Shaping a minibinder against an Ecp2-like domain

Our target is an Ecp2 effector protein-like domain-containing protein from Dikarya, possibly just one domain of it, with this sequence: MLASVNAAPTTPNRSILKSVNDCGDSSFVGQTNGGSPLISDCQIIQKNIAGGGTWTTGSGSQRQLVQFGTCALGVTVENGLAKVGNQDIIDLINSSIQMFGSGGRVAAKGTMPCQGALGGTSTVDWAIYTN

We start from this 94-residue minibinder: QLDIYDVFKNKKEIVDTGDLKLVLKGDNGAVWAEVYPKGLSDEEAKKLAKKEIKKILKKYGFDPKDYTFTAEINPNQKDDSGAPWFVVIIQKKQ

The site centers on the target's strand from Thr54 to Gly58, which turns through Ser59 and returns past Arg63, Leu65 and Gln67. Nearby lie the target's Asn79 and Gly80 and its hydrophobic Leu81 and Leu118. The binder meets this surface with the face of a sheet and a long loop.

Every structure and outcome here comes from a computer model, and nothing is measured. Each step makes one mutation in the binder and is compared with the best design so far, which changes only when a mutation improves on it.

We begin with tryptophan 32 to tyrosine, which is predicted to bind far more weakly. On the binder's third strand, Trp32 lies across the target's Gly58, Gly80 and Leu81. Glycines have no side chain, so a broad ring can rest close to their backbone. Tyrosine still reaches Gly58 and Leu81 but loses Gly80, which suggests that its smaller ring cannot cover the patch.

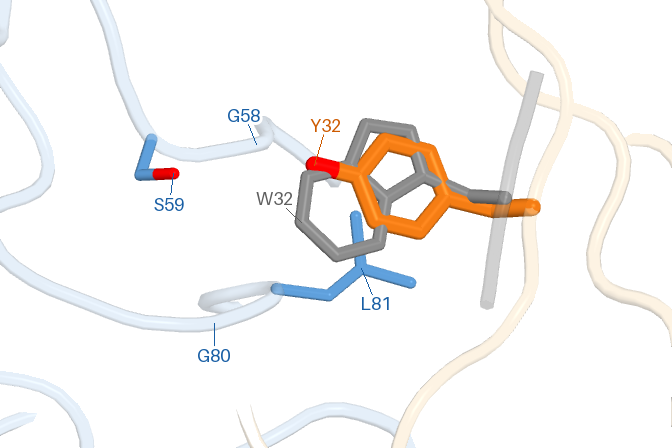
Tryptophan 32 to tyrosine beside the target's Gly58, Gly80 and Leu81, with the old side chain gray, the new one orange and target residues blue. Each close-up shows one of several predicted models, with close polar atoms joined by dashes; the text counts only contacts that most of the models share.

Along the same strand, glutamate 34 to arginine is computed to be strongly unfavorable. Glu34 forms a salt bridge with the target's Arg63. With arginine, the model cannot place the binder reliably, so we have no new contacts to read. Repulsion between positive charges is a plausible cause.

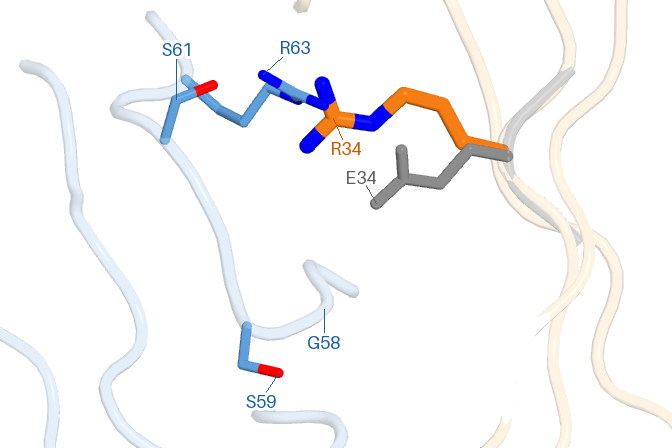
Glutamate 34 to arginine, laid onto the earlier design's pose, near the target's Ser59 and Arg63.

Glutamate 34 to serine is expected to reduce affinity. Short, neutral serine gives up the salt bridge and finds no lasting partner on the target. Farther away, the binder's loop loses its contacts with the target's Leu65 and Gln67.

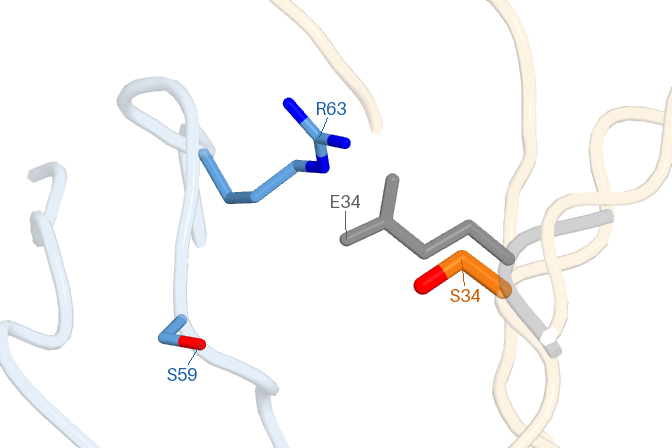
Glutamate 34 to serine, with the target's Ser59 and Arg63.

On the fourth strand, glutamate 72 to aspartate is predicted to be harmless, though no improvement. Glu72 only grazes the target's Thr56, while the shorter aspartate rests against it and makes a hydrogen bond. Perhaps that bond merely replaces one to water. We keep the glutamate.

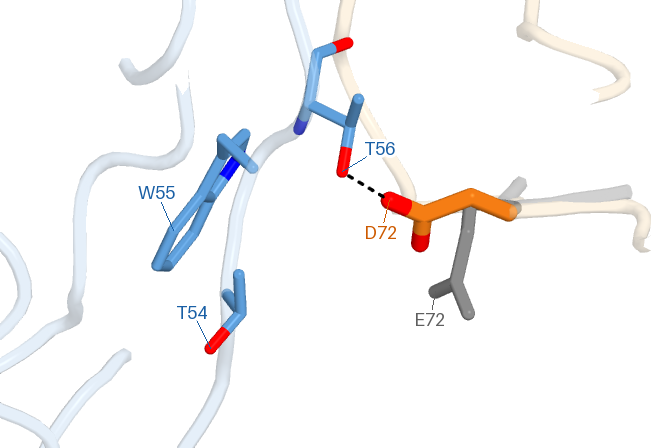
Glutamate 72 to aspartate, next to the target's Thr54, Trp55 and Thr56.

With glutamate 34 to glutamine, the design is less likely to bind, by the model. Glutamine has nearly the shape of glutamate but no charge, and it only brushes the target's Gly58 and Arg63. Taken with serine and arginine, this points to the negative charge as what matters here.

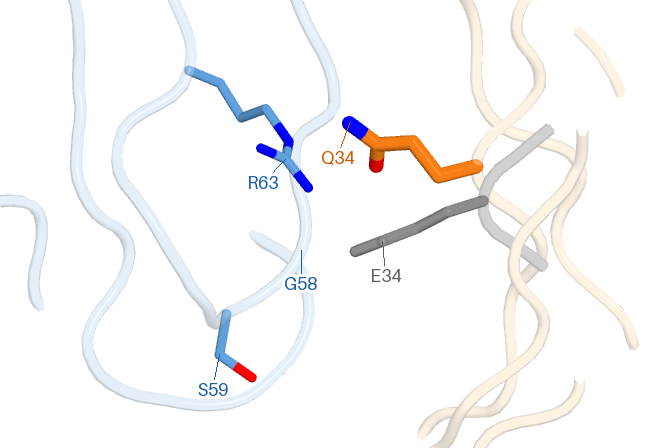
Glutamate 34 to glutamine, near the target's Gly58, Ser59 and Arg63.

Now take alanine 30 to valine, which is expected to enhance affinity. Both residues, on the third strand, touch the target's Leu81 and Leu118, but valine's extra methyl groups probably fill the space against these leucines better. The binder's Glu72 also settles against the target's Thr56. Its loop loses the Leu65 and Gln67 contacts, as with Ser34, so that loss alone need not be costly. Val30 joins the best design so far.

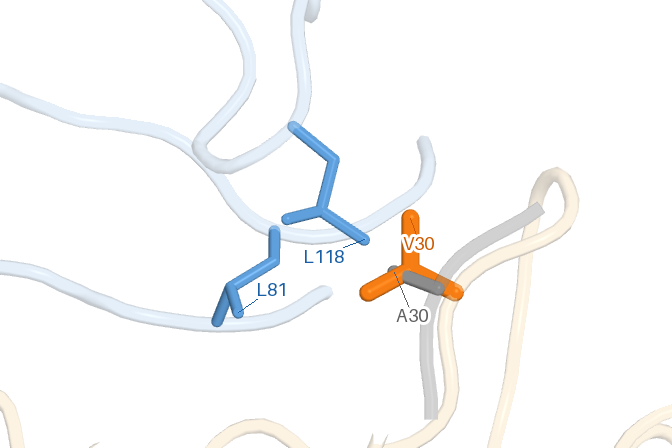
Alanine 30 to valine, with the target's Leu81 and Leu118.

On the fifth strand, valine 87 to isoleucine is predicted to be very harmful. Val87 sits against the target's Thr56 and Leu81, and isoleucine keeps only Leu81. One added carbon may be too much for a snug space, although the contacts hardly explain so large an effect.

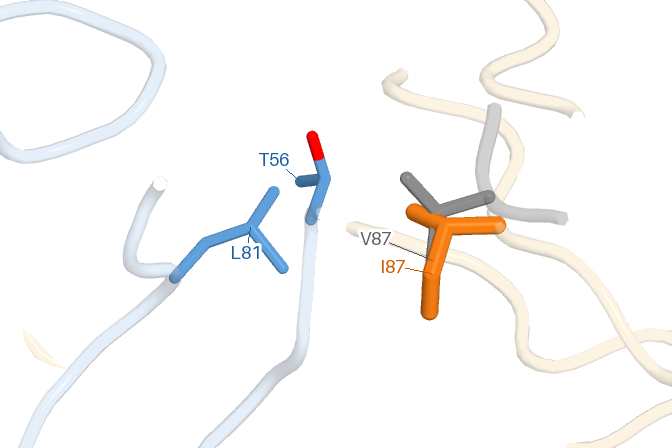
Valine 87 to isoleucine, beside the target's Thr56 and Leu81.

In the long loop, asparagine 74 to arginine is computed to be unfavorable. Asn74 touches the target's Thr54 and hydrogen-bonds to its backbone. Arginine lies along Thr54 and Trp55 without that bond. New hydrogen bonds from the loop to the target's Gln64 and Gln67 do not compensate, so a compact amide seems better suited to this strand.

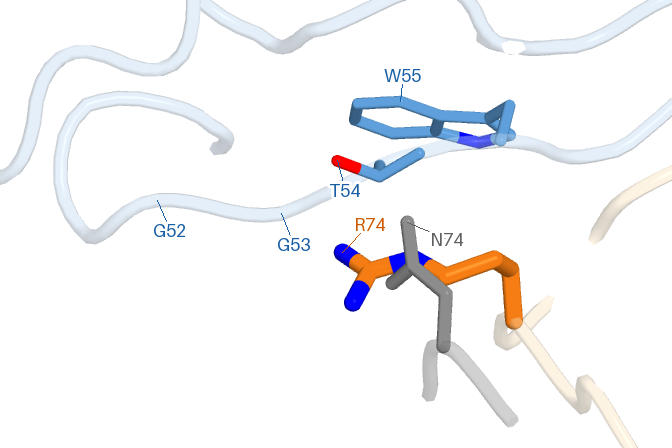
Asparagine 74 to arginine, along the target's Gly52, Gly53, Thr54 and Trp55.

Lysine 78 to glutamate leaves predicted binding essentially unchanged. This loop lysine just skims the target's Gln64 and Leu65, and glutamate holds no consistent contact. The binder shifts, with its Asn74 trading the backbone of the target's Thr54 for that of Thr56. Charge here appears to matter little, and the lysine stays.

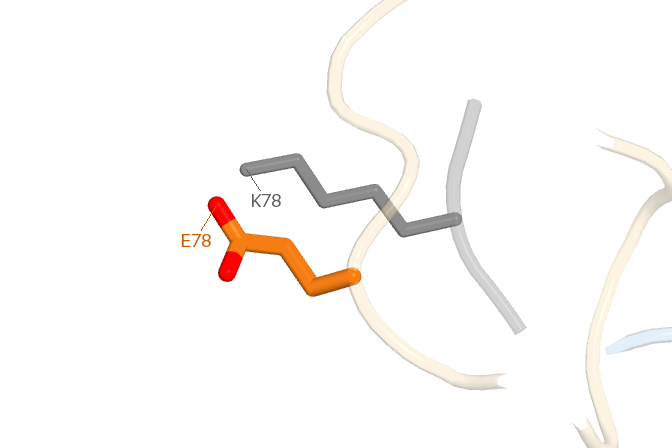
Lysine 78 to glutamate, with no target residue close enough to be drawn.

Next door, glutamine 77 to asparagine is predicted to bind more weakly. Gln77 leans on the target's Trp55 and hydrogen-bonds to the backbone of Thr56. Asparagine offers the same amide on a shorter arm and apparently falls short, making only glancing contacts. The binder's Asn74 also lets go of the target's Thr54.

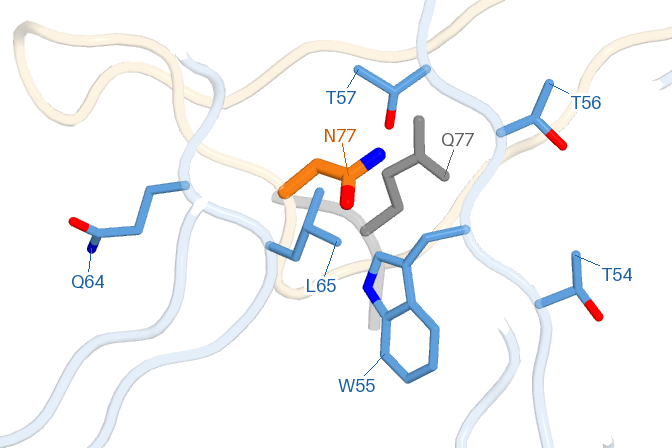
Glutamine 77 to asparagine, among the target's Trp55, Thr56, Gln64 and Leu65.

Tryptophan 85 to tyrosine, also in a loop, is predicted to be helpful. Trp85 rests on the target's Thr57 and Arg63, and tyrosine keeps only Arg63. The binder's Gln77, however, now hydrogen-bonds to Thr57 and touches Leu65, and its Asn76 regains a backbone hydrogen bond to Gln67. The smaller ring may let the loop settle in, outweighing a lost hydrogen bond from the binder's Tyr36 to Arg63. We carry Tyr85 forward with Val30.

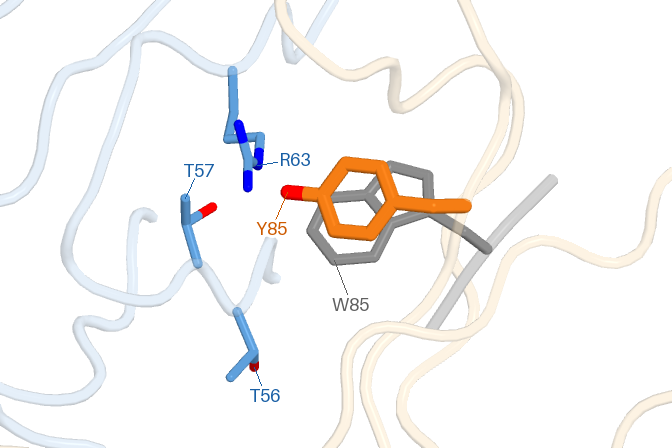
Tryptophan 85 to tyrosine, near the target's Thr56, Thr57 and Arg63.

Asparagine 28 to tryptophan is expected to reduce affinity sharply. Old and new residues alike touch the target's Asn79 from a short loop, and the only loss is between the binder's Asp80 and the target's Ser61. The contacts do not really account for this result. A bulky ring may simply fit poorly in the turn.

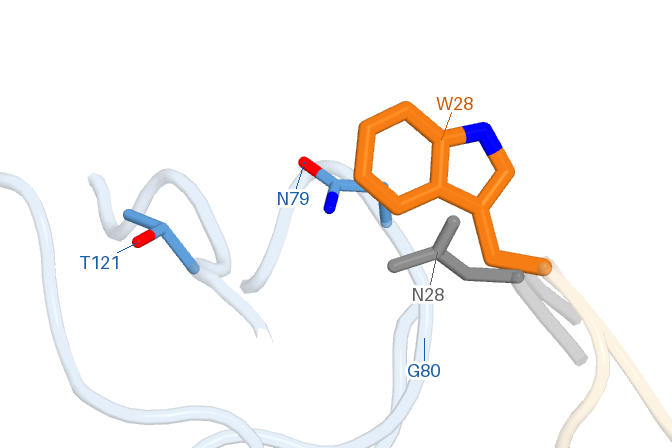
Asparagine 28 to tryptophan, with the target's Asn79, Gly80 and Thr121.

On the second strand, aspartate 27 to leucine makes the design much less likely to bind, by the model. Asp27 nestles against the target's Asn79 and Gly80, hydrogen-bonding to Ser59 and the Gly80 backbone. Leucine is similar in size but cannot make these bonds, and touches only Asn79. It probably leaves the target's polar groups without a partner.

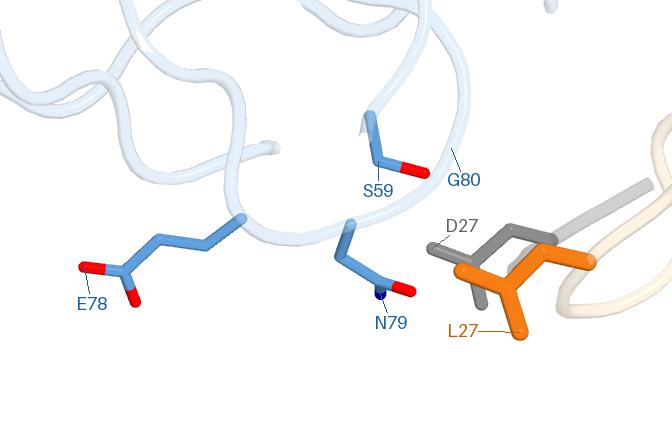
Aspartate 27 to leucine, beside the target's Ser59, Asn79 and Gly80.

We return to glutamine 77 to asparagine, now with Tyr85 present, and it is again computed to be unfavorable. Here Gln77 hydrogen-bonds to the target's Thr57 and Thr56 backbone while resting on Trp55 and Leu65. Asparagine comes only faintly into contact with them, which supports the idea that length matters.

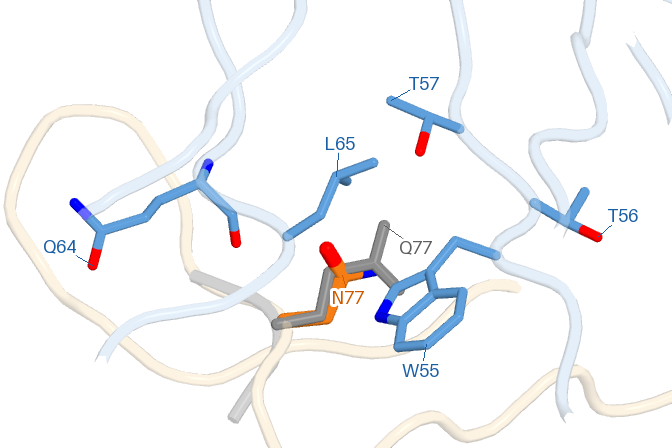
Glutamine 77 to asparagine, with the target's Trp55, Thr56, Thr57 and Leu65.

Glutamate 72 to histidine is predicted to be harmful. Glu72 by now rests on the target's Thr56, and histidine keeps that contact and adds a hydrogen bond, so the contacts offer no explanation. Since aspartate was tolerated in an earlier design, the position may prefer a negative charge or dislike a ring.

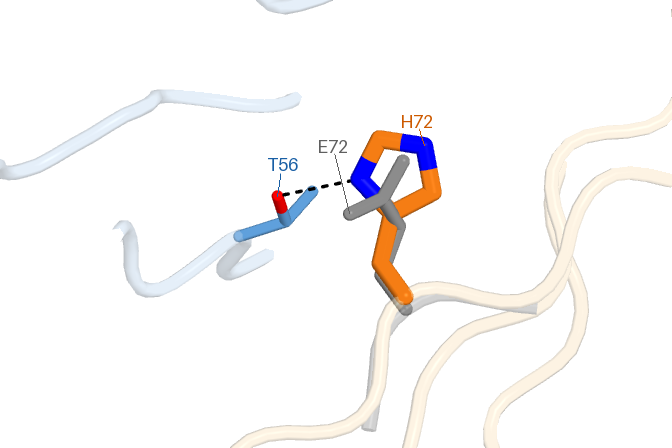
Glutamate 72 to histidine, next to the target's Thr56.

Glutamine 77 to aspartate is predicted to bind much more weakly. Like asparagine, it loses the hydrogen bonds to the target's Thr56 and Thr57 and barely reaches Trp55 and Leu65. The binder's Asp79 also leaves the target's Arg63, and its Asp80 loses a hydrogen bond to Ser61. Adding a charge so near these aspartates may compound the shortness.

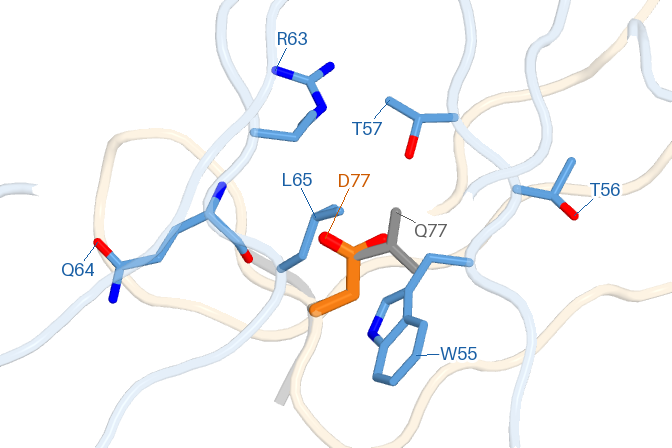
Glutamine 77 to aspartate, near the target's Trp55, Thr56, Thr57, Arg63 and Leu65.

The best design overall carries alanine 30 to valine and tryptophan 85 to tyrosine. It is predicted to bind far more tightly than the starting design, and the model is confident of its interface. Here is its sequence: QLDIYDVFKNKKEIVDTGDLKLVLKGDNGVVWAEVYPKGLSDEEAKKLAKKEIKKILKKYGFDPKDYTFTAEINPNQKDDSGAPYFVVIIQKKQ

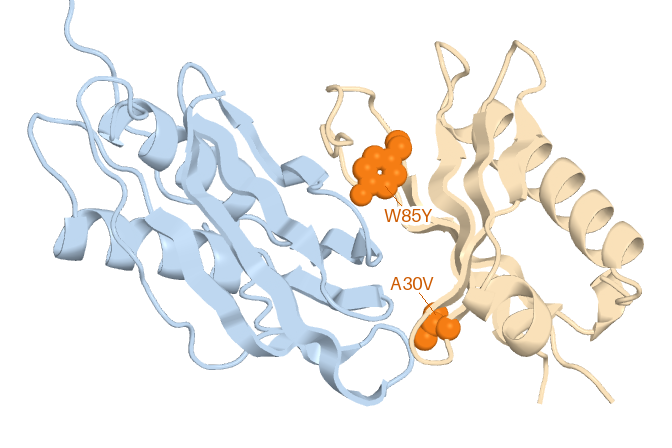
The whole final complex, with the target pale blue, the binder pale orange and the side chains that differ from the start as orange spheres.

So what does this target want? On the binder's sheet, the predictions favor a closely fitted hydrophobic surface: tryptophan at 32 over the target's glycines, valine at 30 against Leu81 and Leu118, and valine at 87 against Thr56 and Leu81. Around it they favor aspartate at 27 for the target's Ser59 and Gly80, and glutamate at 34 for Arg63. In the binder's loops, they favor asparagine at 74 for the target's Thr54 backbone, glutamine at 77 to reach Thr56 and Thr57, and tyrosine at 85 beside Arg63.

The predictions argue against a neutral or positive residue at binder position 34, a hydrophobic one at 27, a smaller ring at 32 and a shorter side chain at 77. They also disfavor tryptophan at 28, histidine at 72, arginine at 74 and isoleucine at 87. Above all, they favor side chains matched in size and charge to the spot they face, since an added contact alone does not reliably help.